The binder covered a largely helical surface of the target, a DUF4298 domain-containing protein, where exposed aromatic and aliphatic side chains lay among charged, mostly acidic ones.

Target sequence: MEQLERIQKMEKHLNKYSQVLARAQEALAELERFQSDYIQLRDYYTGQEFFDDLEFSNGPDFPENIACGVLSEDAVYDLMGEHFETAINLLDLSSAMLKER

The first template was this two-helix, 69-residue minibinder: GPKEKQLGLMKKMAADLIARILRRIDELENDTESDPERDAAHIAALKVILAGTKSYFGDVIAVISAPIQ

Folding the sequences together gives this model.
């Protein structure tokens, strides 16, 4: 009876961790795939085109029904902070996983 | 204006990120119960990230601060 209970518990651990790891690998693959898009957004926000477009958005020719949250003072700024914090958290997690072998 | 506001935001982000990385390095250096070899590798990676962070924000701040030609 103790052997069967142990086998069943370890089978549950195997199945649960395998599913968690698969979901993590999918999310990491998406992050990797979208890094070039993020860099374009980051460089836009920190370059001259952002300021030119912000000026245009305040002018008389700008359509009133176009979503332009990307021109807000803090949307891309907040995303950059989240991006960097996520990178630091991934390094911490990687170290923890390898520390325990 | 908008450039002055963005310059302030970029300087704040750079300072906050540098401080965040330095705090993490300090925590690892002062952790006496940790595996020293794995902590050394973790610290080395954080130092690479720190140097890159300083370089990136130094470049960004210089571009925003440049006079209009």
């Amino acid at each position: 009876m103790e052997q069967l209970e142990r086998i069943q518990k370890m089978e549950k651990h195997l199945n649960k961790y395998s599913q968690v790891l698969a979901r993590a690998q999918e999310a990491l693959a998406e992050l990797e795939r979208f890094q070039s898009d993020y860099i374009q957004l980051r460089d836009y926000y920190t370059g001259q085109e952002f300021f030119d477009d912000l000026e245009f958005s305040n002018g008389p020719d700008f359509p009133e029904n176009i979503a332009c949250g990307v021109l807000s003072e803090d949307a891309v700024y907040d995303l950059m902070g989240e991006h960097f914090e996520t990178a630091i958290n991934l390094l911490d997690l990687s170290s923890a996983m390898l520390k325990e072998r | 204006g908008p450039k002055e506001k963005q310059l302030g935001l970029m300087k704040k982000m750079a300072a906050d990120l540098i401080a965040r990385i330095l705090r993490r390095i300090d925590e690892l250096e002062n952790d006496t119960e940790s595996d020293p070899e794995r902590d050394a590798a973790h610290i080395a990676a954080l130092k690479v990230i720190l140097a890159g962070t300083k370089s990136y924000f130094g470049d960004v701040i210089a571009v925003i601060s440049a006079p209009i030609q």

All structures and binding outcomes here were predicted by computer, and none was measured. Each round changed the template, meaning the best binder so far, and only favored changes were carried forward.

## Round 1: position 57

Isoleucine in place of Phe57 was neutral in the calculation. The phenylalanine had rested against target Met80 and Phe84, while isoleucine found no steady partner, suggesting that this packing was dispensable.

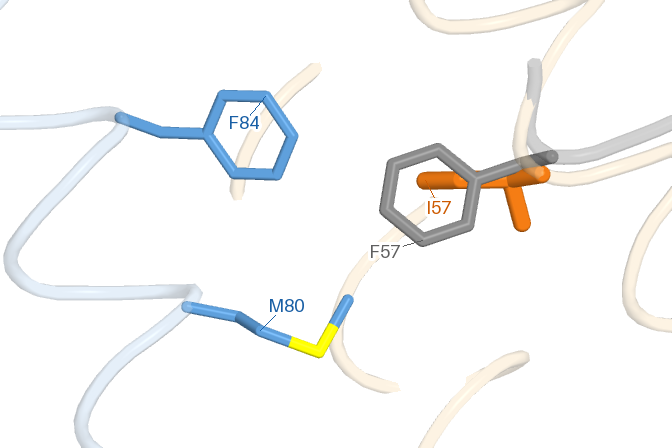
Isoleucine (orange) in place of Phe57 (gray), with target Met80 and Phe84 (blue). Only one of the repeated predictions is pictured each time, with dashes for its possible hydrogen bonds; the text goes by what most predictions agree on, which may be fewer bonds.

## Round 2: position 42

The predicted effect of tryptophan in place of His42 was negative. Histidine had nestled against target Leu91, Asp92 and Ser95, hydrogen bonding to the aspartate and serine. The variant could not be placed reliably, so a poor fit of the larger ring was only an inference.

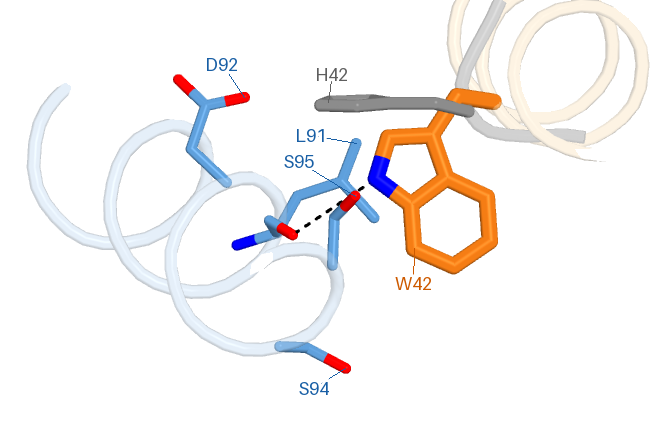
Tryptophan in place of His42, with target Leu91, Asp92 and Ser95.

## Round 3: position 12

Arginine in place of Lys12 made no real predicted difference. Both cationic side chains merely grazed target Tyr77.

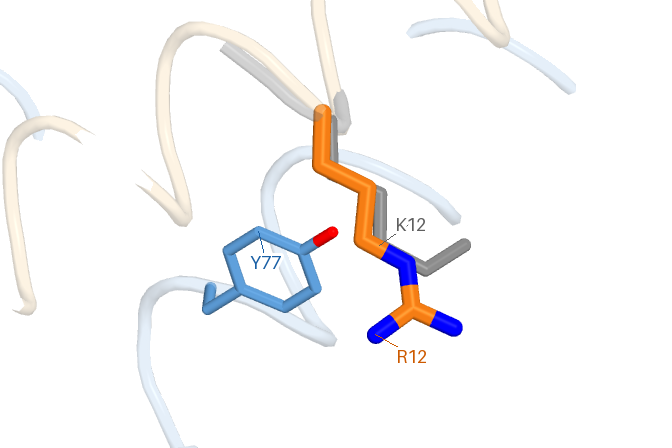
Arginine in place of Lys12, with target Tyr77.

## Round 4: position 38

Glutamate in place of Arg38 came out neutral. It stayed against target Lys99 but traded a hydrogen bond to that residue's backbone for a salt bridge with target Arg101, perhaps an even exchange.

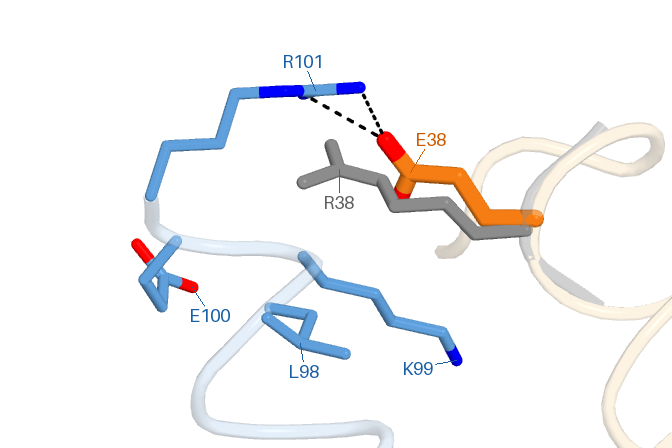
Glutamate in place of Arg38, with target Lys99 and Arg101.

## Round 5: position 38

The calculation was indifferent to tryptophan in place of Arg38. No dependable structure emerged, but arginine's hold on target Lys99 again appeared optional.

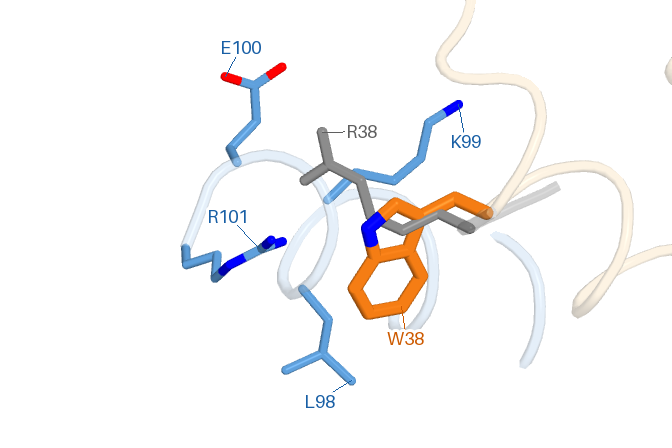
Tryptophan in place of Arg38, with target Lys99 and Arg101.

## Round 6: position 5

Tyrosine in place of Lys5 left predicted binding about level. The ring lay against target Glu73, which lysine had only brushed, but losses elsewhere, including binder Met10 against target Tyr45, may have offset this.

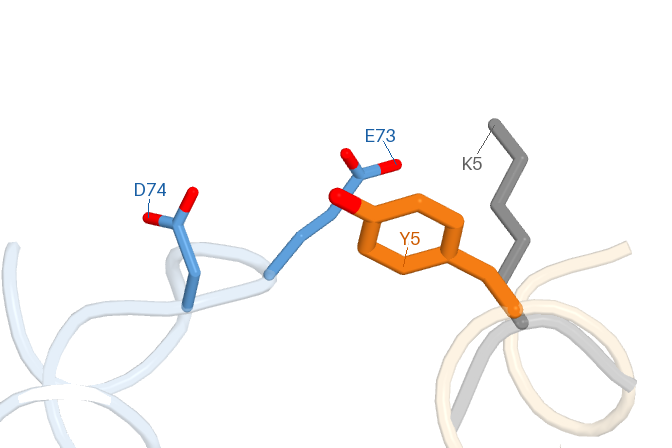
Tyrosine in place of Lys5, with target Glu73 and Asp74.

## Round 7: position 42

Phenylalanine in place of His42 was disfavored by the calculation, and its geometry remained uncertain. A phenyl ring cannot reproduce histidine's hydrogen bonds to target Asp92 and Ser95. Taken with the tryptophan result, this suggested a site suited to a compact, polar ring.

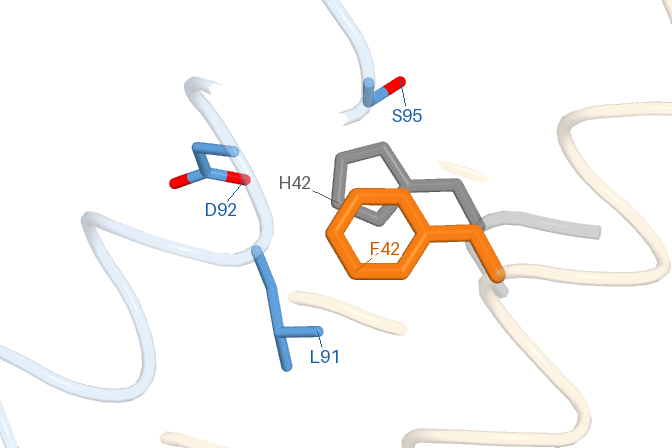
Phenylalanine in place of His42, with target Leu91, Asp92 and Ser95.

## Round 8: position 3

With phenylalanine in place of Lys3, the predicted effect was negative. Lysine had hydrogen bonded to target Gln48 and leaned on target Phe51. Losing its flexibility or charge may have mattered, though no trustworthy structure showed how.

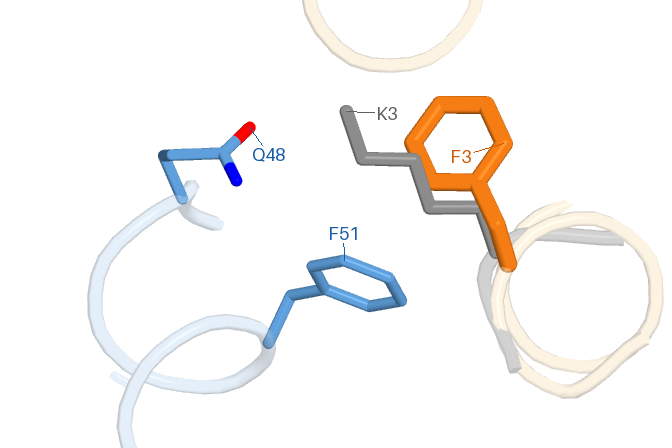
Phenylalanine in place of Lys3, with target Gln48 and Phe51.

## Round 9: positions 3 and 20

Glutamate in place of Lys3, together with glutamine in place of Arg20, was disfavored. The first reversed a charge beside target Gln48, and the second removed the charge that had paired with target Glu85. The complex was not modelled confidently, and neither change could be blamed alone.

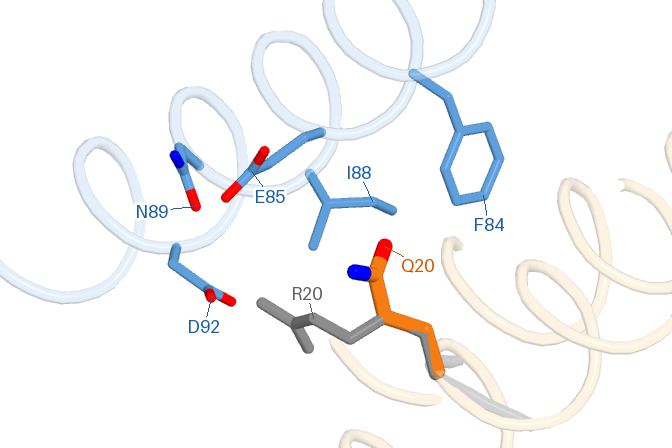
Glutamine in place of Arg20, with target Phe84, Glu85 and Ile88.

## Round 10: position 17

Glutamine in place of Leu17 had a large positive predicted effect and entered the template. Like leucine, it sat on the first helix against target Phe84, but the surroundings shifted. Binder Arg20 and Ile21 now met that ring, binder Phe57 left it, and the arginine let go of target Ile88. The polar, more slender side chain may have let this helix settle differently around the ring.

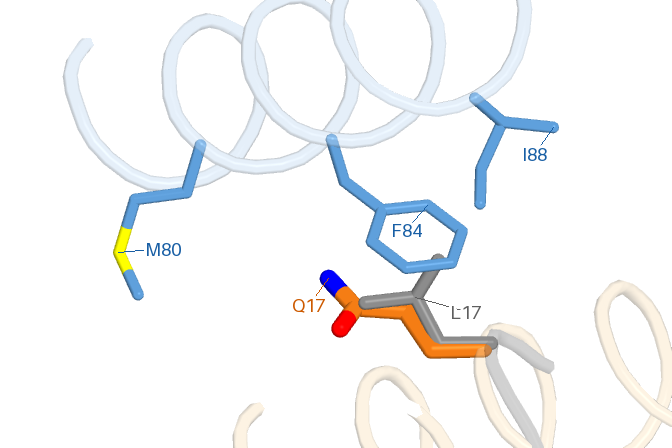
Glutamine in place of Leu17, with target Met80, Phe84 and Ile88.

## Round 11: position 3

Tyrosine in place of Lys3 was strongly disfavored by the calculation. It kept the hydrogen bond to target Gln48 and the contact with target Phe51, yet binder Pro2 lost target Leu54, and binder Gln6 lost packing and a hydrogen bond with target Tyr45. The bulky ring seemed to unseat the beginning of the helix.

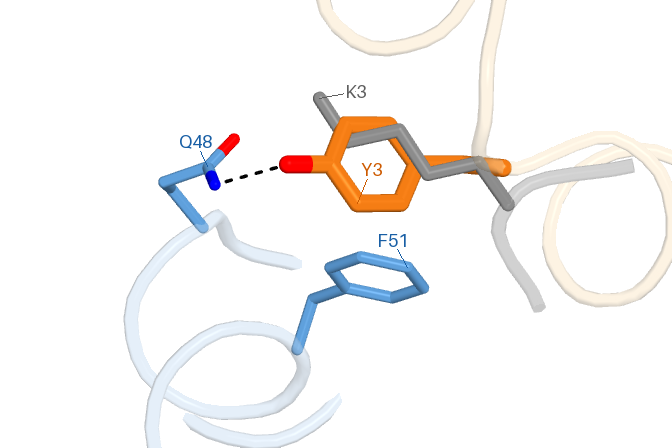
Tyrosine in place of Lys3, with target Gln48 and Phe51.

## Round 12: positions 9 and 16

For phenylalanine in place of both Leu9 and Asp16, the predicted effect was negative. Binder Phe9 added target Asp74 to leucine's partners, Glu73 and Tyr77, while the previously unengaged position 16 reached target Phe84. A nonpolar ring beside carboxylates may have been costly, but the changes were not tested separately.

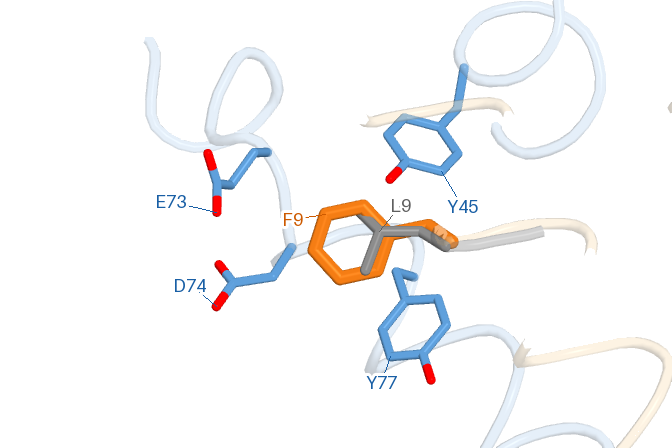
Phenylalanine in place of Leu9, with target Glu73, Asp74 and Tyr77.

## Round 13: positions 9 and 63

Arginine in place of Leu9 and glutamine in place of Val63 were jointly favored, and both were kept. Arginine preserved the packing against target Glu73 and Tyr77 and added a salt bridge to the glutamate. On the second helix, glutamine hydrogen bonded to the backbone of target Thr46, which valine had scarcely reached. Either polar contact, or both, could have contributed.

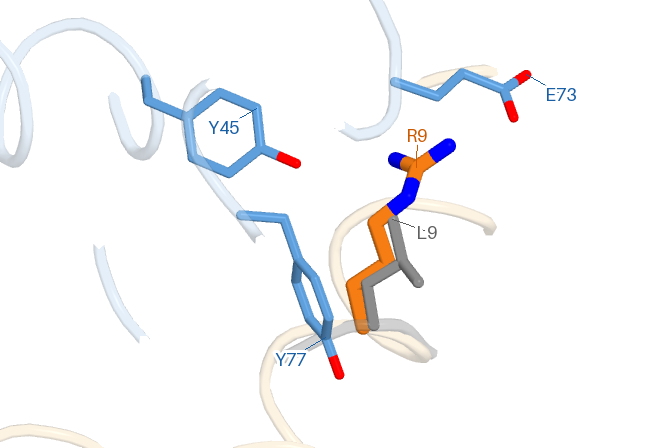
Arginine in place of Leu9, with target Tyr45, Glu73 and Tyr77.

## Round 14: position 17

Putting leucine back in place of Gln17 had a large negative predicted effect. Leucine still touched target Phe84, but binder Arg20 left that ring and returned to target Ile88. This mirrored round 10 and supported the idea that glutamine acted through its neighbors.

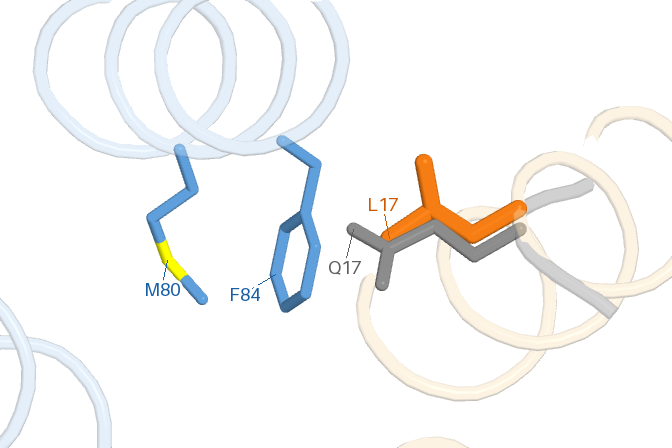
Leucine in place of Gln17, with target Met80 and Phe84.

## Round 15: position 67

Methionine in place of Pro67 was favored by the calculation and joined the template. Proline, near the end of the second helix, had made no lasting contact, whereas methionine stretched across target Gly47, Gln48 and Phe51. Covering this patch with a flexible nonpolar chain apparently outweighed a lost hydrogen bond between binder Lys3 and target Gln48.

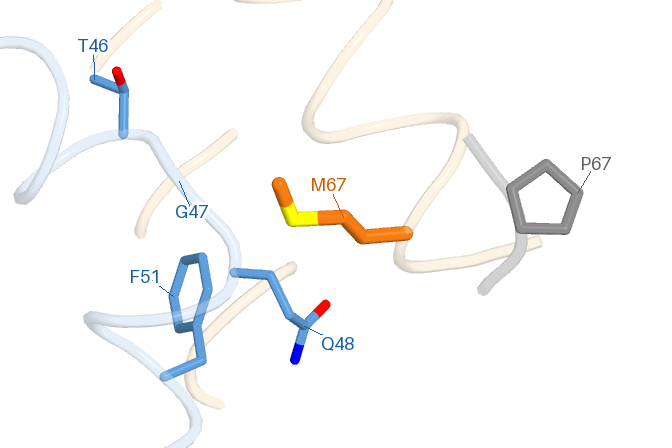
Methionine in place of Pro67, with the old binder overlaid on the new pose beside target Gly47, Gln48 and Phe51.

## Round 16: position 56

Tryptophan in place of Tyr56 had essentially no predicted effect. It remained against target Arg42 without tyrosine's hydrogen bond, and new packing against target Met80 possibly compensated.

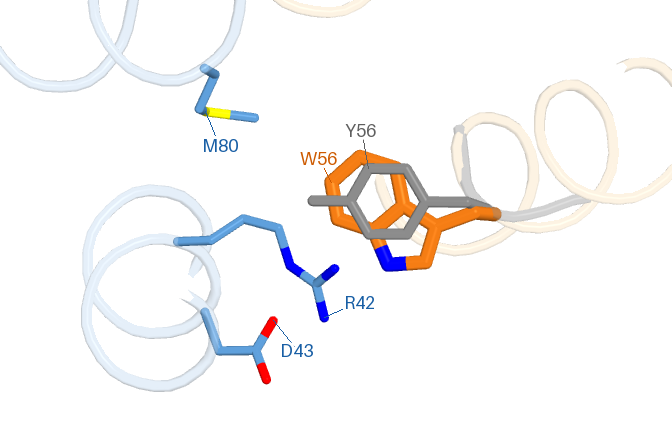
Tryptophan in place of Tyr56, with target Arg42 and Met80.

## Round 17: position 67

Lysine in place of Met67 was disfavored. It retained target Gln48 but lost target Gly47 and Phe51, suggesting that this patch called for nonpolar character as well as length.

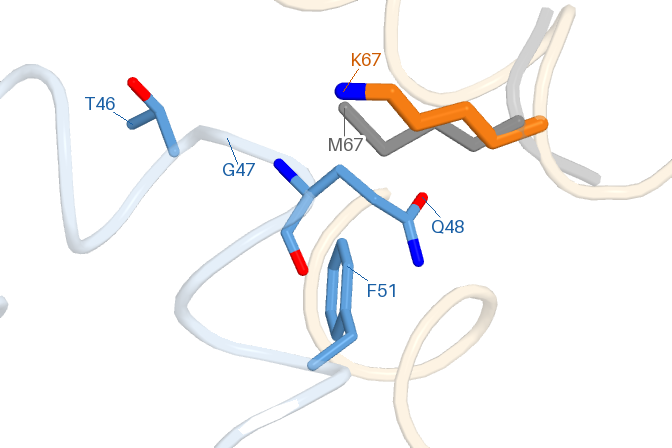
Lysine in place of Met67, with target Gly47, Gln48 and Phe51.

## Round 18: positions 12 and 20

Isoleucine in place of Lys12, combined with leucine in place of Arg20, gave a negative predicted effect. Position 12 still only skimmed target Tyr77. Leucine lay against target Phe84 and Ile88 but gave up the salt bridge to target Glu85, a plausible cause that this paired change could not isolate.

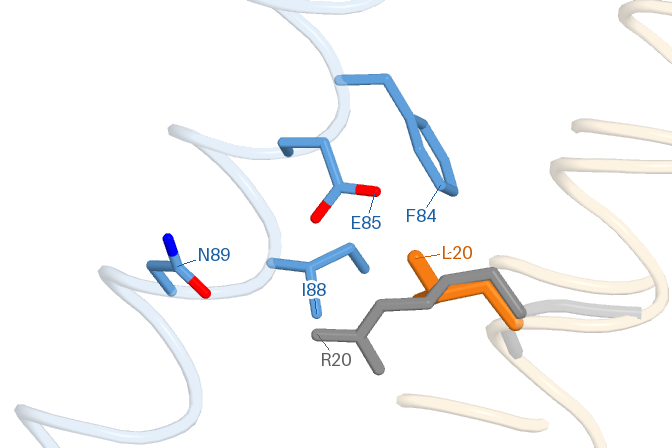
Leucine in place of Arg20, with target Phe84, Glu85 and Ile88.

## What the predictions favored

The best design was the template from round 15, carrying Arg9, Gln17, Gln63 and Met67, with predicted binding far better than at the start.

Its sequence: GPKEKQLGRMKKMAADQIARILRRIDELENDTESDPERDAAHIAALKVILAGTKSYFGDVIAQISAMIQ

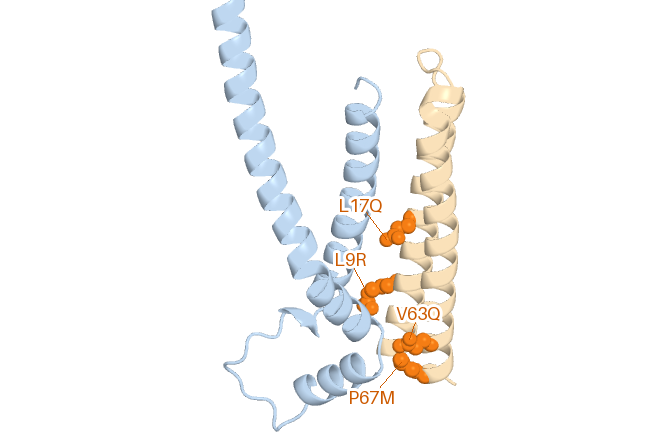
The final complex, with the target pale blue, the binder pale orange and the side chains that differ from the start as orange spheres.

The clearest predicted preference was for glutamine over leucine at binder position 17, with binder Arg20 and Ile21 joining it around target Phe84. The predictions also favored histidine at 42, facing target Asp92 and Ser95, and lysine at 3 and nonpolar methionine at 67, both against target Phe51. Arginines at 9 and 20, opposite target Glu73 and Glu85, and glutamine at 63, bonded to the target backbone, were supported only by paired changes. Binder positions 5, 12, 38, 56 and 57 tolerated the single changes tried.

By these predictions, the things to avoid were bulky aromatics at 3 and 42, leucine at 17, lysine at 67 and, less certainly, loss of the positive charge at 20. Extra hydrophobic contact alone was no reliable guide: the favored binder covered the target's exposed rings while offering polar partners to the groups around them.